# Shaping a minibinder against a MerR family regulator

The binder covers a mostly helical surface of a MerR family transcriptional regulator from Flavobacteriales, where leucines and methionines lie among polar and charged side chains. The target sequence may represent just one domain of that protein.

Target sequence: MESTSLIAIEEICSGHEIEHTMILAMKEFGLIEFVKEGYVDSASLPRIEKIIRFHSELEINFEGIEVILNLLEKMDRMNNELIDLRNKLDALSE

The 74-residue binder has two helices and an arginine-rich tail.

Starting design: MSKKAKRAIDILEDLMDEMQELINKLYDSDGEDFEDYLEALEDKQEETIDFIDEFFGDDGGRRRRRRRRRRRRR

Predicted starting complex, target first:
């Protein structure tokens, strides 16, 4: 079997106990893309799982989820930059 | 979405804007001011990480910082 990265939307819905309309809404809003009808890239699964959690557990709409996901990615980059800045300062003290 | 969620997003944006301002000052500063700004940035980072974990739970659960001392907030 080719190492395709596709996963069926039905499998996601079954595994996370959500309705198919929820996944379709994510796509219509632009939070995810289908590779082909009824399938997403399996690499998108962690992002989809975050969307489900934020929407279902924190009651955040898709507009807010998009903002949060972008902020979390920016925060991760800033954390890495802070590590680099601290290392540079420590090197100067040697 | 709820008022709590909107407030939380606003707070997160403000915290990250403050971090960015400190980063900008670090690139504009000399060595003496550099350490002061870096310490302020580290403090703001800890505050921001604590907020993210408390409200969004986004450390993914995979970052179990069980070895941390006091600053591992967390």
């Amino acid at each position: 079997m080719e190492s395709t990265s596709l996963i069926a939307i039905e499998e996601i819905c079954s595994g996370h106990e959500i309705e198919h309309t929820m996944i379709l809404a994510m796509k219509e809003f632009g939070l995810i893309e289908f590779v082909k009808e009824g399938y997403v890239d399996s690499a998108s699964l962690p992002r989809i799982e975050k969307i489900i959690r934020f929407h279902s557990e924190l009651e955040i709409n898709f507009e807010g989820i998009e903002v949060i996901l972008n902020l979390l990615e920016k925060m991760d980059r800033m954390n890495n930059e802070l590590i680099d800045l601290r290392n540079k300062l420590d090197a100067l003290s040697e | 979405m709820s008022k709590k969620a909107k407030r939380a997003i606003d707070i997160l944006e403000d915290l990250m804007d403050e971090m960015q301002e400190l980063i900008n000052k670090l690139y504009d500063s000399d060595g003496e001011d550099f350490e002061d700004y870096l310490e302020a940035l580290e403090d703001k980072q800890e505050e921001t990480i604590d907020f993210i974990d408390e409200f969004f739970g986004d450390d993914g659960g995979r970052r179990r910082r069980r070895r941390r001392r006091r600053r591992r907030r967390r």

All structures and binding effects described here are computed, not measured. Each round mutates the current lead, initially the starting design, and its mutations carry forward only if the variant outperforms that lead.

## Round 1: M16Y, G57W

In the binder's first helix, M16 rests against target L71, K74, M75 and M78. G57, just past the second helix, grazes target R53. What happens when both become aromatic?

Result: By the model, binding is far less likely, and no reliable pose emerges. Rigid rings may fit poorly where a flexible methionine and a tiny glycine sit, though either could be responsible.

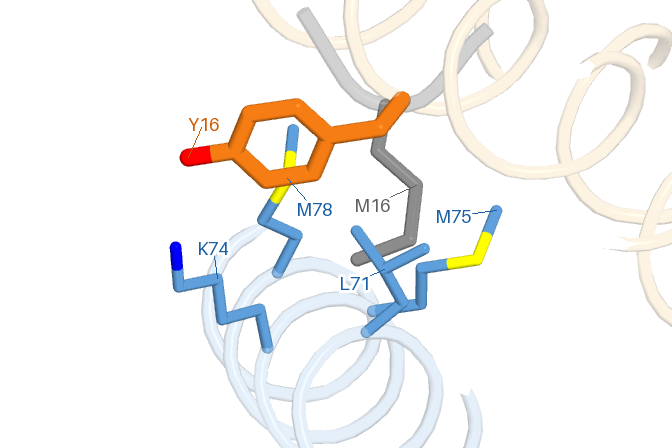
M16Y beside target L71, K74, M75 and M78, with the old side chain gray, the new one orange and target residues blue. In every panel, a dashed line is a polar contact in that particular model; only those that persist from model to model count as bonds in the text.

## Round 2: M16L, L38V, I49L

Binder M16 lies across the target's L71–M78 patch. On the second helix, L38 meets target L85, R86 and L89, while I49 skims M75 and N79. How do these conservative swaps fare?

Result: The modelled interaction gets much weaker. L16 keeps methionine's partners and L49 settles against target M75, but V38 only brushes L89. The shorter valine's lost reach is the likeliest cause.

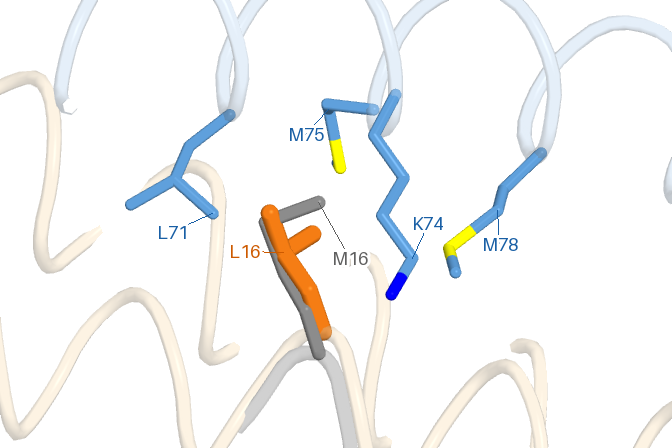
M16L with target L71, K74, M75 and M78.

## Round 3: L26V, E35F, G57W

Binder L26 lightly touches target L85, E35 leans on L89, and G57 grazes R53. What follows from shortening the first and giving the others rings?

Result: Predicted binding falls sharply, with no dependable placement of the binder. Tryptophan at 57 recurs from round 1, which makes it a suspect without isolating it.

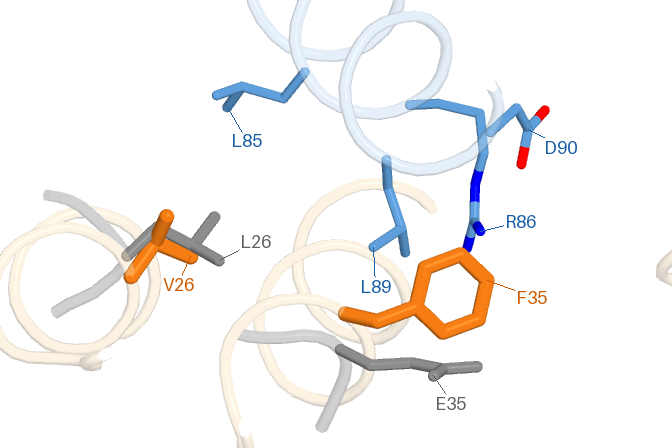
E35F and L26V near target L85, R86, L89 and D90, with the variant laid onto the earlier design's pose.

## Round 4: F34L, L41E, Q45H

Along the binder's second helix, F34 contacts target L89, L41 contacts L82, and Q45 touches L82 while hydrogen bonding to N79. How does the interface respond to changing all three?

Result: The model finds this variant much less likely to bind and cannot settle on a complex. Glutamate plausibly puts a charge against a greasy leucine, and histidine may not reproduce glutamine's hydrogen bond.

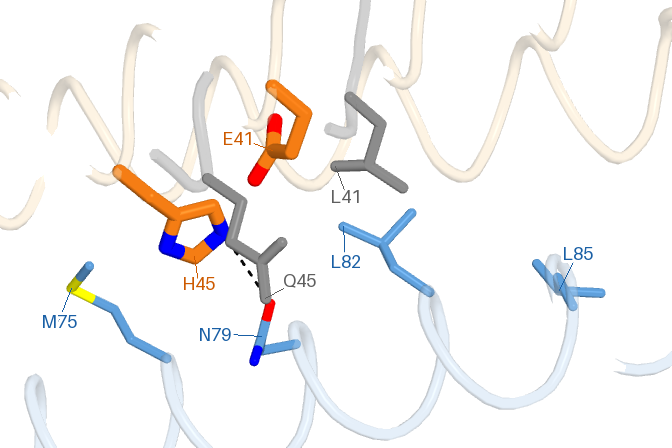
Q45H and L41E with target M75, N79, L82 and L85.

## Round 5: Y27K, I49F

Binder Y27 lies against target E81 and hydrogen bonds to it, while I49 skims M75 and N79. What do lysine and phenylalanine do here?

Result: The modelled interaction weakens greatly, leaving no trustworthy pose. Lysine could in principle pair with glutamate, but it may be a poor substitute for tyrosine's flat ring and well-placed hydroxyl.

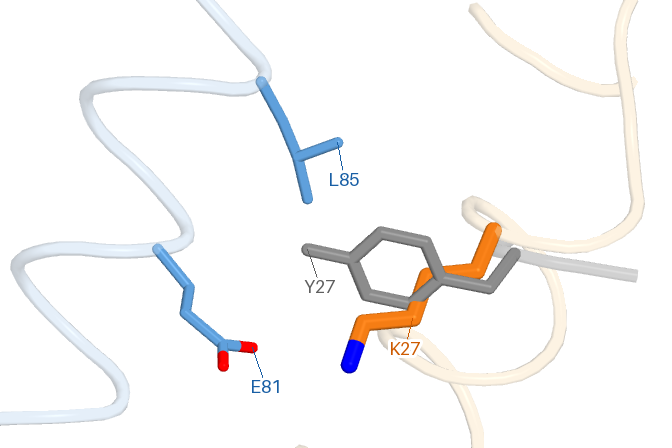
Y27K with target E81 and L85.

## Round 6: L38V, Q45S, I49L

Binder L38 spans target L85, R86 and L89, Q45 bonds to N79, and I49 sits lightly by M75. What comes of shortening the first two and reshaping the third?

Result: Binding becomes far less likely in the model, and the pose is unresolved. Valine and serine probably fall short of the partners that leucine and glutamine reach.

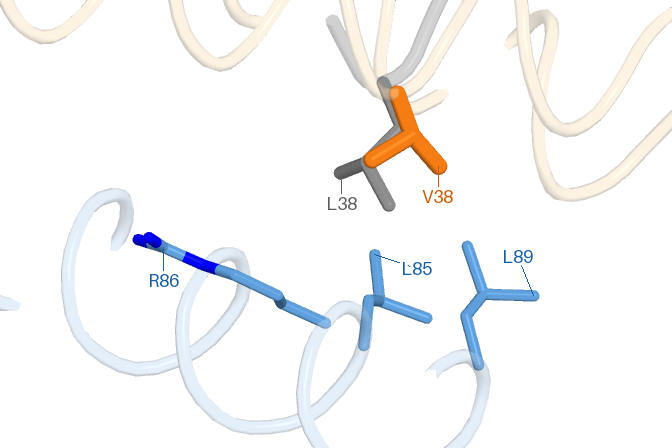
L38V with target L85, R86 and L89.

## Round 7: Q20K, Y27L, G57L

Binder Q20 brushes target K74 and M78, Y27 bonds to E81, and G57 grazes R53. How do a lysine and two leucines compare?

Result: They give a much weaker modelled interaction with no convincing arrangement. Leucine cannot make tyrosine's hydrogen bond, and the new lysine may repel target K74.

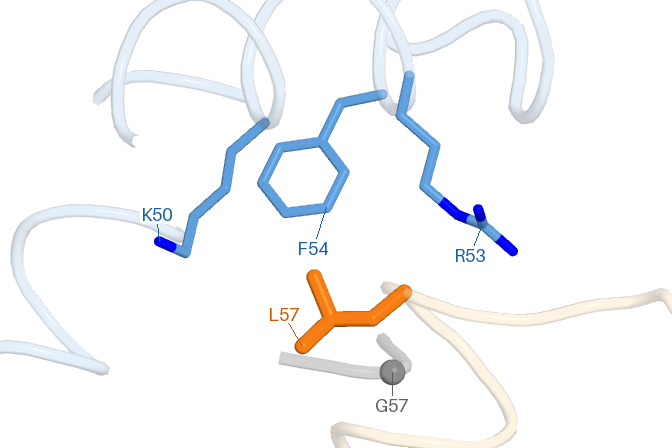
G57L with target K50, R53 and F54.

## Round 8: E13N, I49L, G57M

Binder E13 rests on target L71, while I49 and G57 make only glancing contact, near M75 and R53 respectively. What is the effect of this trio?

Result: The variant is far less likely to bind, by the model, which offers no firm pose. Asparagine may cover target L71 less well and favors helices less than glutamate, but the cause remains uncertain.

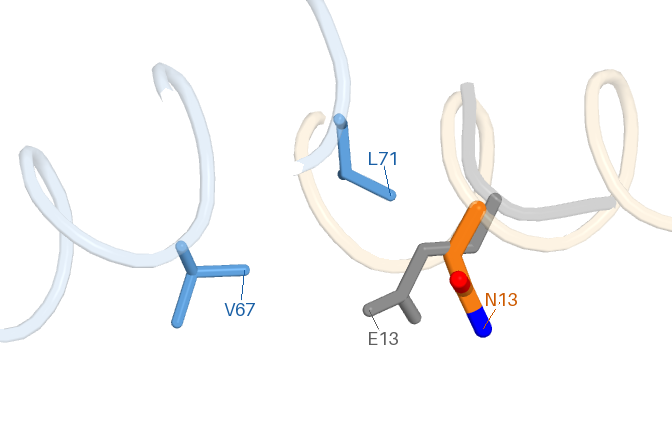
E13N with target V67 and L71.

## Round 9: L12F, I49F, G57D

Binder L12 contacts target L71, I49 skims M75 and N79, and G57 grazes R53. What happens with two rings and an acid?

Result: The modelled interaction gets stronger, and this variant becomes the current lead. F12 covers target L71 and L72, F49 presses on M75 and N79, and D57 makes a backbone hydrogen bond with R53. In the binder's tail, G61 gains a backbone hydrogen bond to target N79 and R63 bonds to N80, although binder M16 leaves L71.

Broader nonpolar coverage and an anchored tail may both help, and aspartate suits the positive charge nearby. No single mutation earns the credit, especially as I49F also appears in round 5.

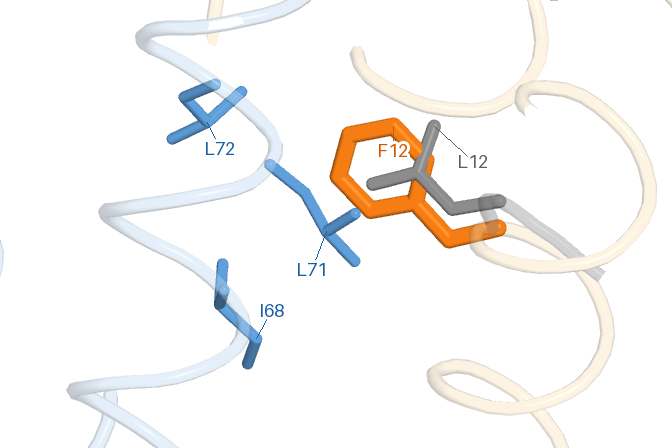
L12F with target I68, L71 and L72.

## Round 10: Y27I, L38S

In the current lead, Y27 bonds to target E81, and L38 nestles against L82, R86 and L89. How do isoleucine and serine perform?

Result: Predicted binding drops steeply, and the model loses any clear pose. Isoleucine has no hydroxyl for target E81, and serine probably leaves the leucine patch uncovered.

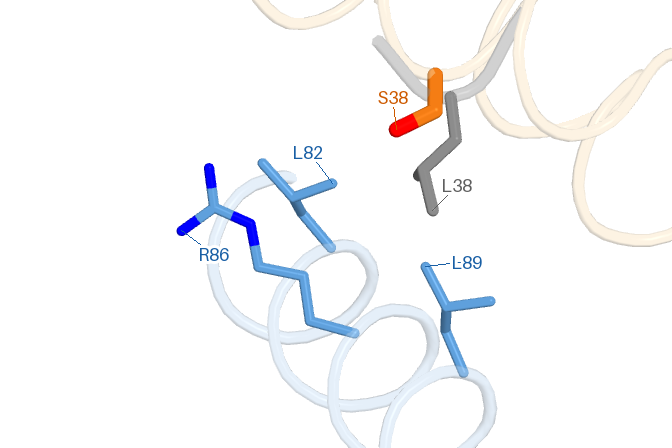
L38S with target L82, R86 and L89.

## Round 11: F49Y, G61N

Binder F49 lies on target M75 and N79, and tail residue G61 makes a backbone hydrogen bond to N79. What does adding polar groups to both do?

Result: The modelled interaction gets weaker. Y49 keeps only target M75, and the binder's N61 finds no stable partner. The bonds from binder D57 to target R53 and from binder R63 to target N80 also disappear. The tail may need glycine's flexibility, or the added hydroxyl may displace it.

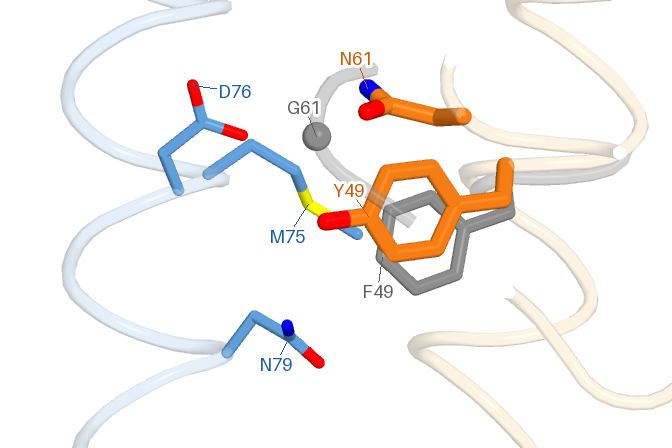
F49Y and G61N with target M75, D76 and N79.

## Round 12: F34L, L38V, R67W

Binder F34 touches target L89, L38 meets L82, R86 and L89, and R67 in the tail has no lasting partner. What follows from two smaller side chains and a tryptophan?

Result: By the model, binding is less likely. L34 retains target L89, V38 loses L82, and W67 stays unengaged. The tail's bonds to target N79 and N80 vanish too. Valine again appears too short, though the local contacts do not explain the tail's release.

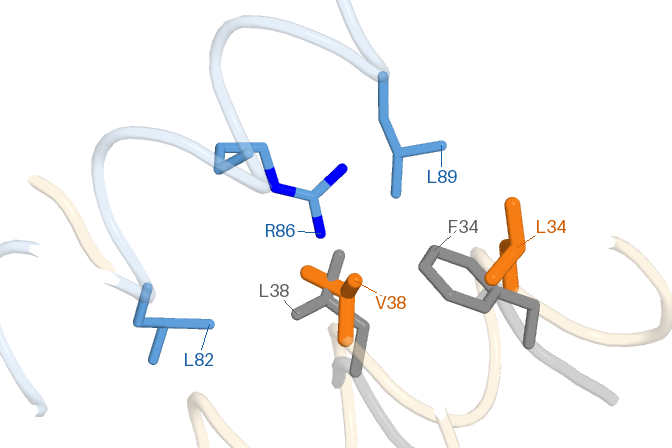
L38V and F34L with target L82, R86 and L89.

## Round 13: Y27R, G60T

Binder Y27 bonds to target E81, and binder G60 brushes L72, M75 and D76. How do arginine and threonine fare?

Result: A weaker interaction is modelled. Neither new residue holds a steady contact, and the tail lets go of target N79 and N80, although binder M16 regains L71. Opposite charge alone seems insufficient to engage target E81, and branched threonine may restrict the tail.

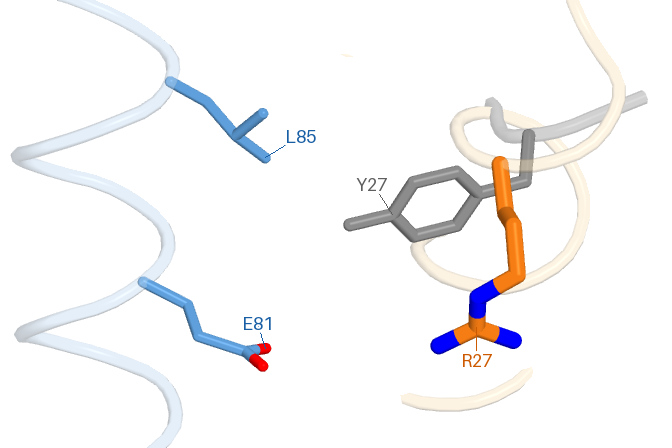
Y27R with target E81 and L85.

## Round 14: Q45H, T48P, D57E

Binder Q45 bonds to target N79 and touches M75 and L82, T48 rests on M75, and D57 has its backbone bond with R53. What do these replacements bring?

Result: The model rates binding far less likely and yields no credible complex. Proline lacks the amide hydrogen a helix needs, so it probably distorts the second helix, obscuring the effects of the other mutations.

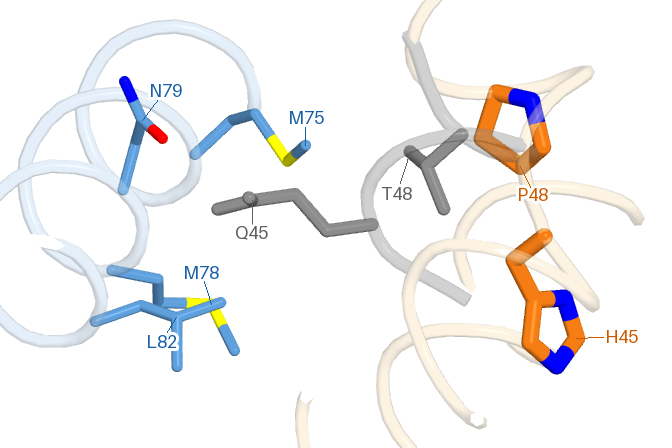
Q45H and T48P near target M75, M78, N79 and L82, with the variant laid onto the earlier design's pose.

## Round 15: F34L, F56A

Near one end of the binder's second helix, F34 touches target L89. At the other, F56 sits against F54 and I68 and makes a backbone hydrogen bond with R53. What happens without these rings?

Result: The modelled interaction becomes much weaker, with no well-defined pose. Since L34 keeps its contact in round 12, the likelier cause is a gap left by alanine at 56.

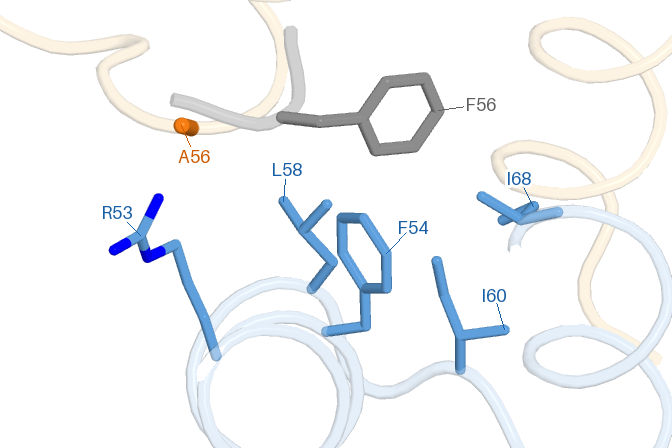
F56A with target R53, F54, L58, I60 and I68.

## Round 16: M19W, I23F

On the binder's first helix, M19 contacts target M75 and M78, and I23 contacts M78. What does extra bulk do here?

Result: The variant is less likely to bind, by the model. Yet W19 adds target N79, and F23 adds E81, L82 and L85. Binder L26 gains target L85, D58 gains K50, and I52 shifts from L72 to M75, while the tail loses its bonds to N79 and N80. The rings may enlarge their own footprint at the expense of the fit elsewhere.

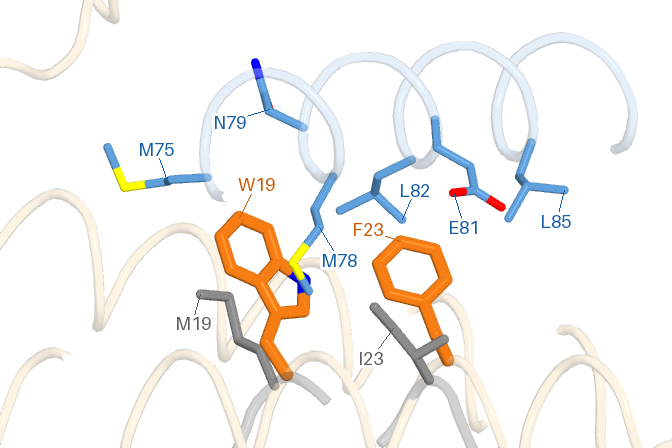
M19W and I23F with target M75, M78, N79, E81, L82 and L85.

## Round 17: F34A, F49L

Binder F34 touches target L89, and F49 lies on M75 and N79. How does trimming both affect the interface?

Result: The model finds binding more likely, making this the current lead. A34 still reaches target L89, and L49 keeps M75. Binder L26 now rests on target L85 and D58 on L72, although E35 comes close to the like-charged D90.

Less bulk may let the helices seat better. Neither mutation is isolated, however, and leucine at 49 also occurs in rounds 2, 6 and 8, so context seems to matter.

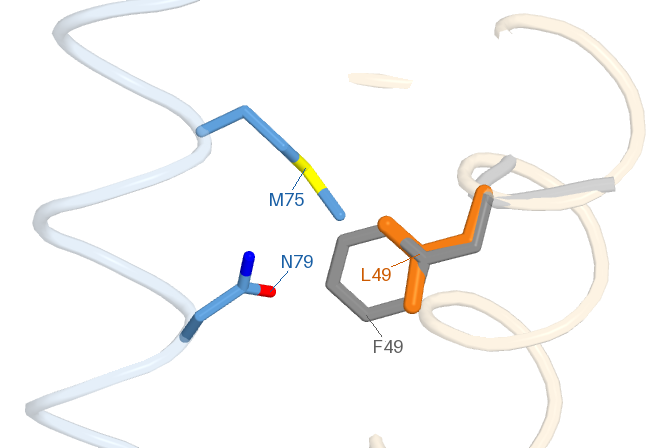
F49L with target M75 and N79.

## Round 18: A34N, E35S

Binder A34 and E35 both touch target L89, and E35 forms a salt bridge with R86 while sitting near the acidic D90. What do two neutral polar residues change?

Result: The modelled interaction gets far weaker. N34 keeps target L89, but S35 has no lasting contact. Binder L38 loses target L85, D58 loses L72, and G60 loses a backbone bond to N79. The salt bridge may outweigh any repulsion from target D90, and both replacements favor helices less.

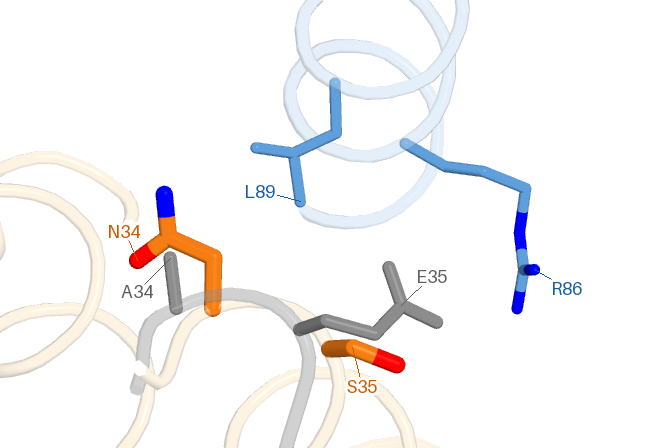
E35S and A34N with target R86 and L89.

## Round 19: Y27L, L49I, D57G

Binder Y27 bonds to target E81 and leans on L85, L49 contacts M75, and D57 has its backbone bond with R53. What follows from leucine at 27 and the starting residues at 49 and 57?

Result: Binding is less likely, by the model. I49 keeps target M75, but L27 only skims L85 and G57 only grazes R53. Binder A5 gains target I60, while binder Q20, D58 and G60 lose target M78, L72 and N79 respectively. The missing hydrogen bonds plausibly loosen both ends of the interface.

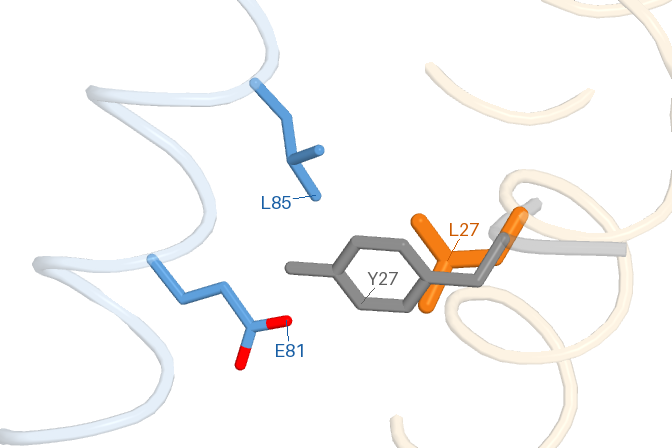
Y27L with target E81 and L85.

## The final design

The best design overall comes from round 17 and differs from the start by L12F, F34A, I49L and G57D. The model finds it far more likely to bind than the starting design and is confident in its interface.

Final sequence: MSKKAKRAIDIFEDLMDEMQELINKLYDSDGEDAEDYLEALEDKQEETLDFIDEFFDDDGGRRRRRRRRRRRRR

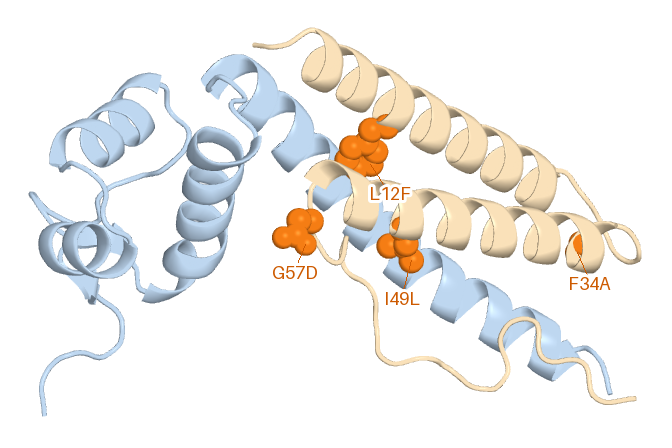
The whole final complex, with the target pale blue, the binder pale orange and side chains that differ from the start as orange spheres.

## What this target wants

The predictions favor a nonpolar strip running from target I68 to L89. Binder F12 covers target L71 and L72, while M16, M19 and I23 share the M75 and M78 patch. On the second helix, L38 and L41 supply leucine's reach around target L82 to L89, L49 and I52 meet M75 and L72, and F56 sets a ring against F54 and I68. Alanine suffices at binder position 34.

Around that strip, the model favors specific polar partners: binder Y27 for target E81, Q45 for N79, and the acids E35 and E42 for R86. Binder D57 makes a backbone bond with target R53, and D58 forms salt bridges with K50 and R53. Glycines at binder positions 60 and 61 appear to let the tail reach target N79 and place binder R63 at N80.

The predictions disfavor shortening binder L38, replacing Y27 or Q45, removing the F56 ring or the E35 acid, and putting large hydrophobic residues at 57. They also argue against added bulk at 19 and 23, a charge at 41, and proline within the helix. Every round combines mutations, so these preferences are inferences from patterns, best supported at repeatedly varied positions such as 27 and 38.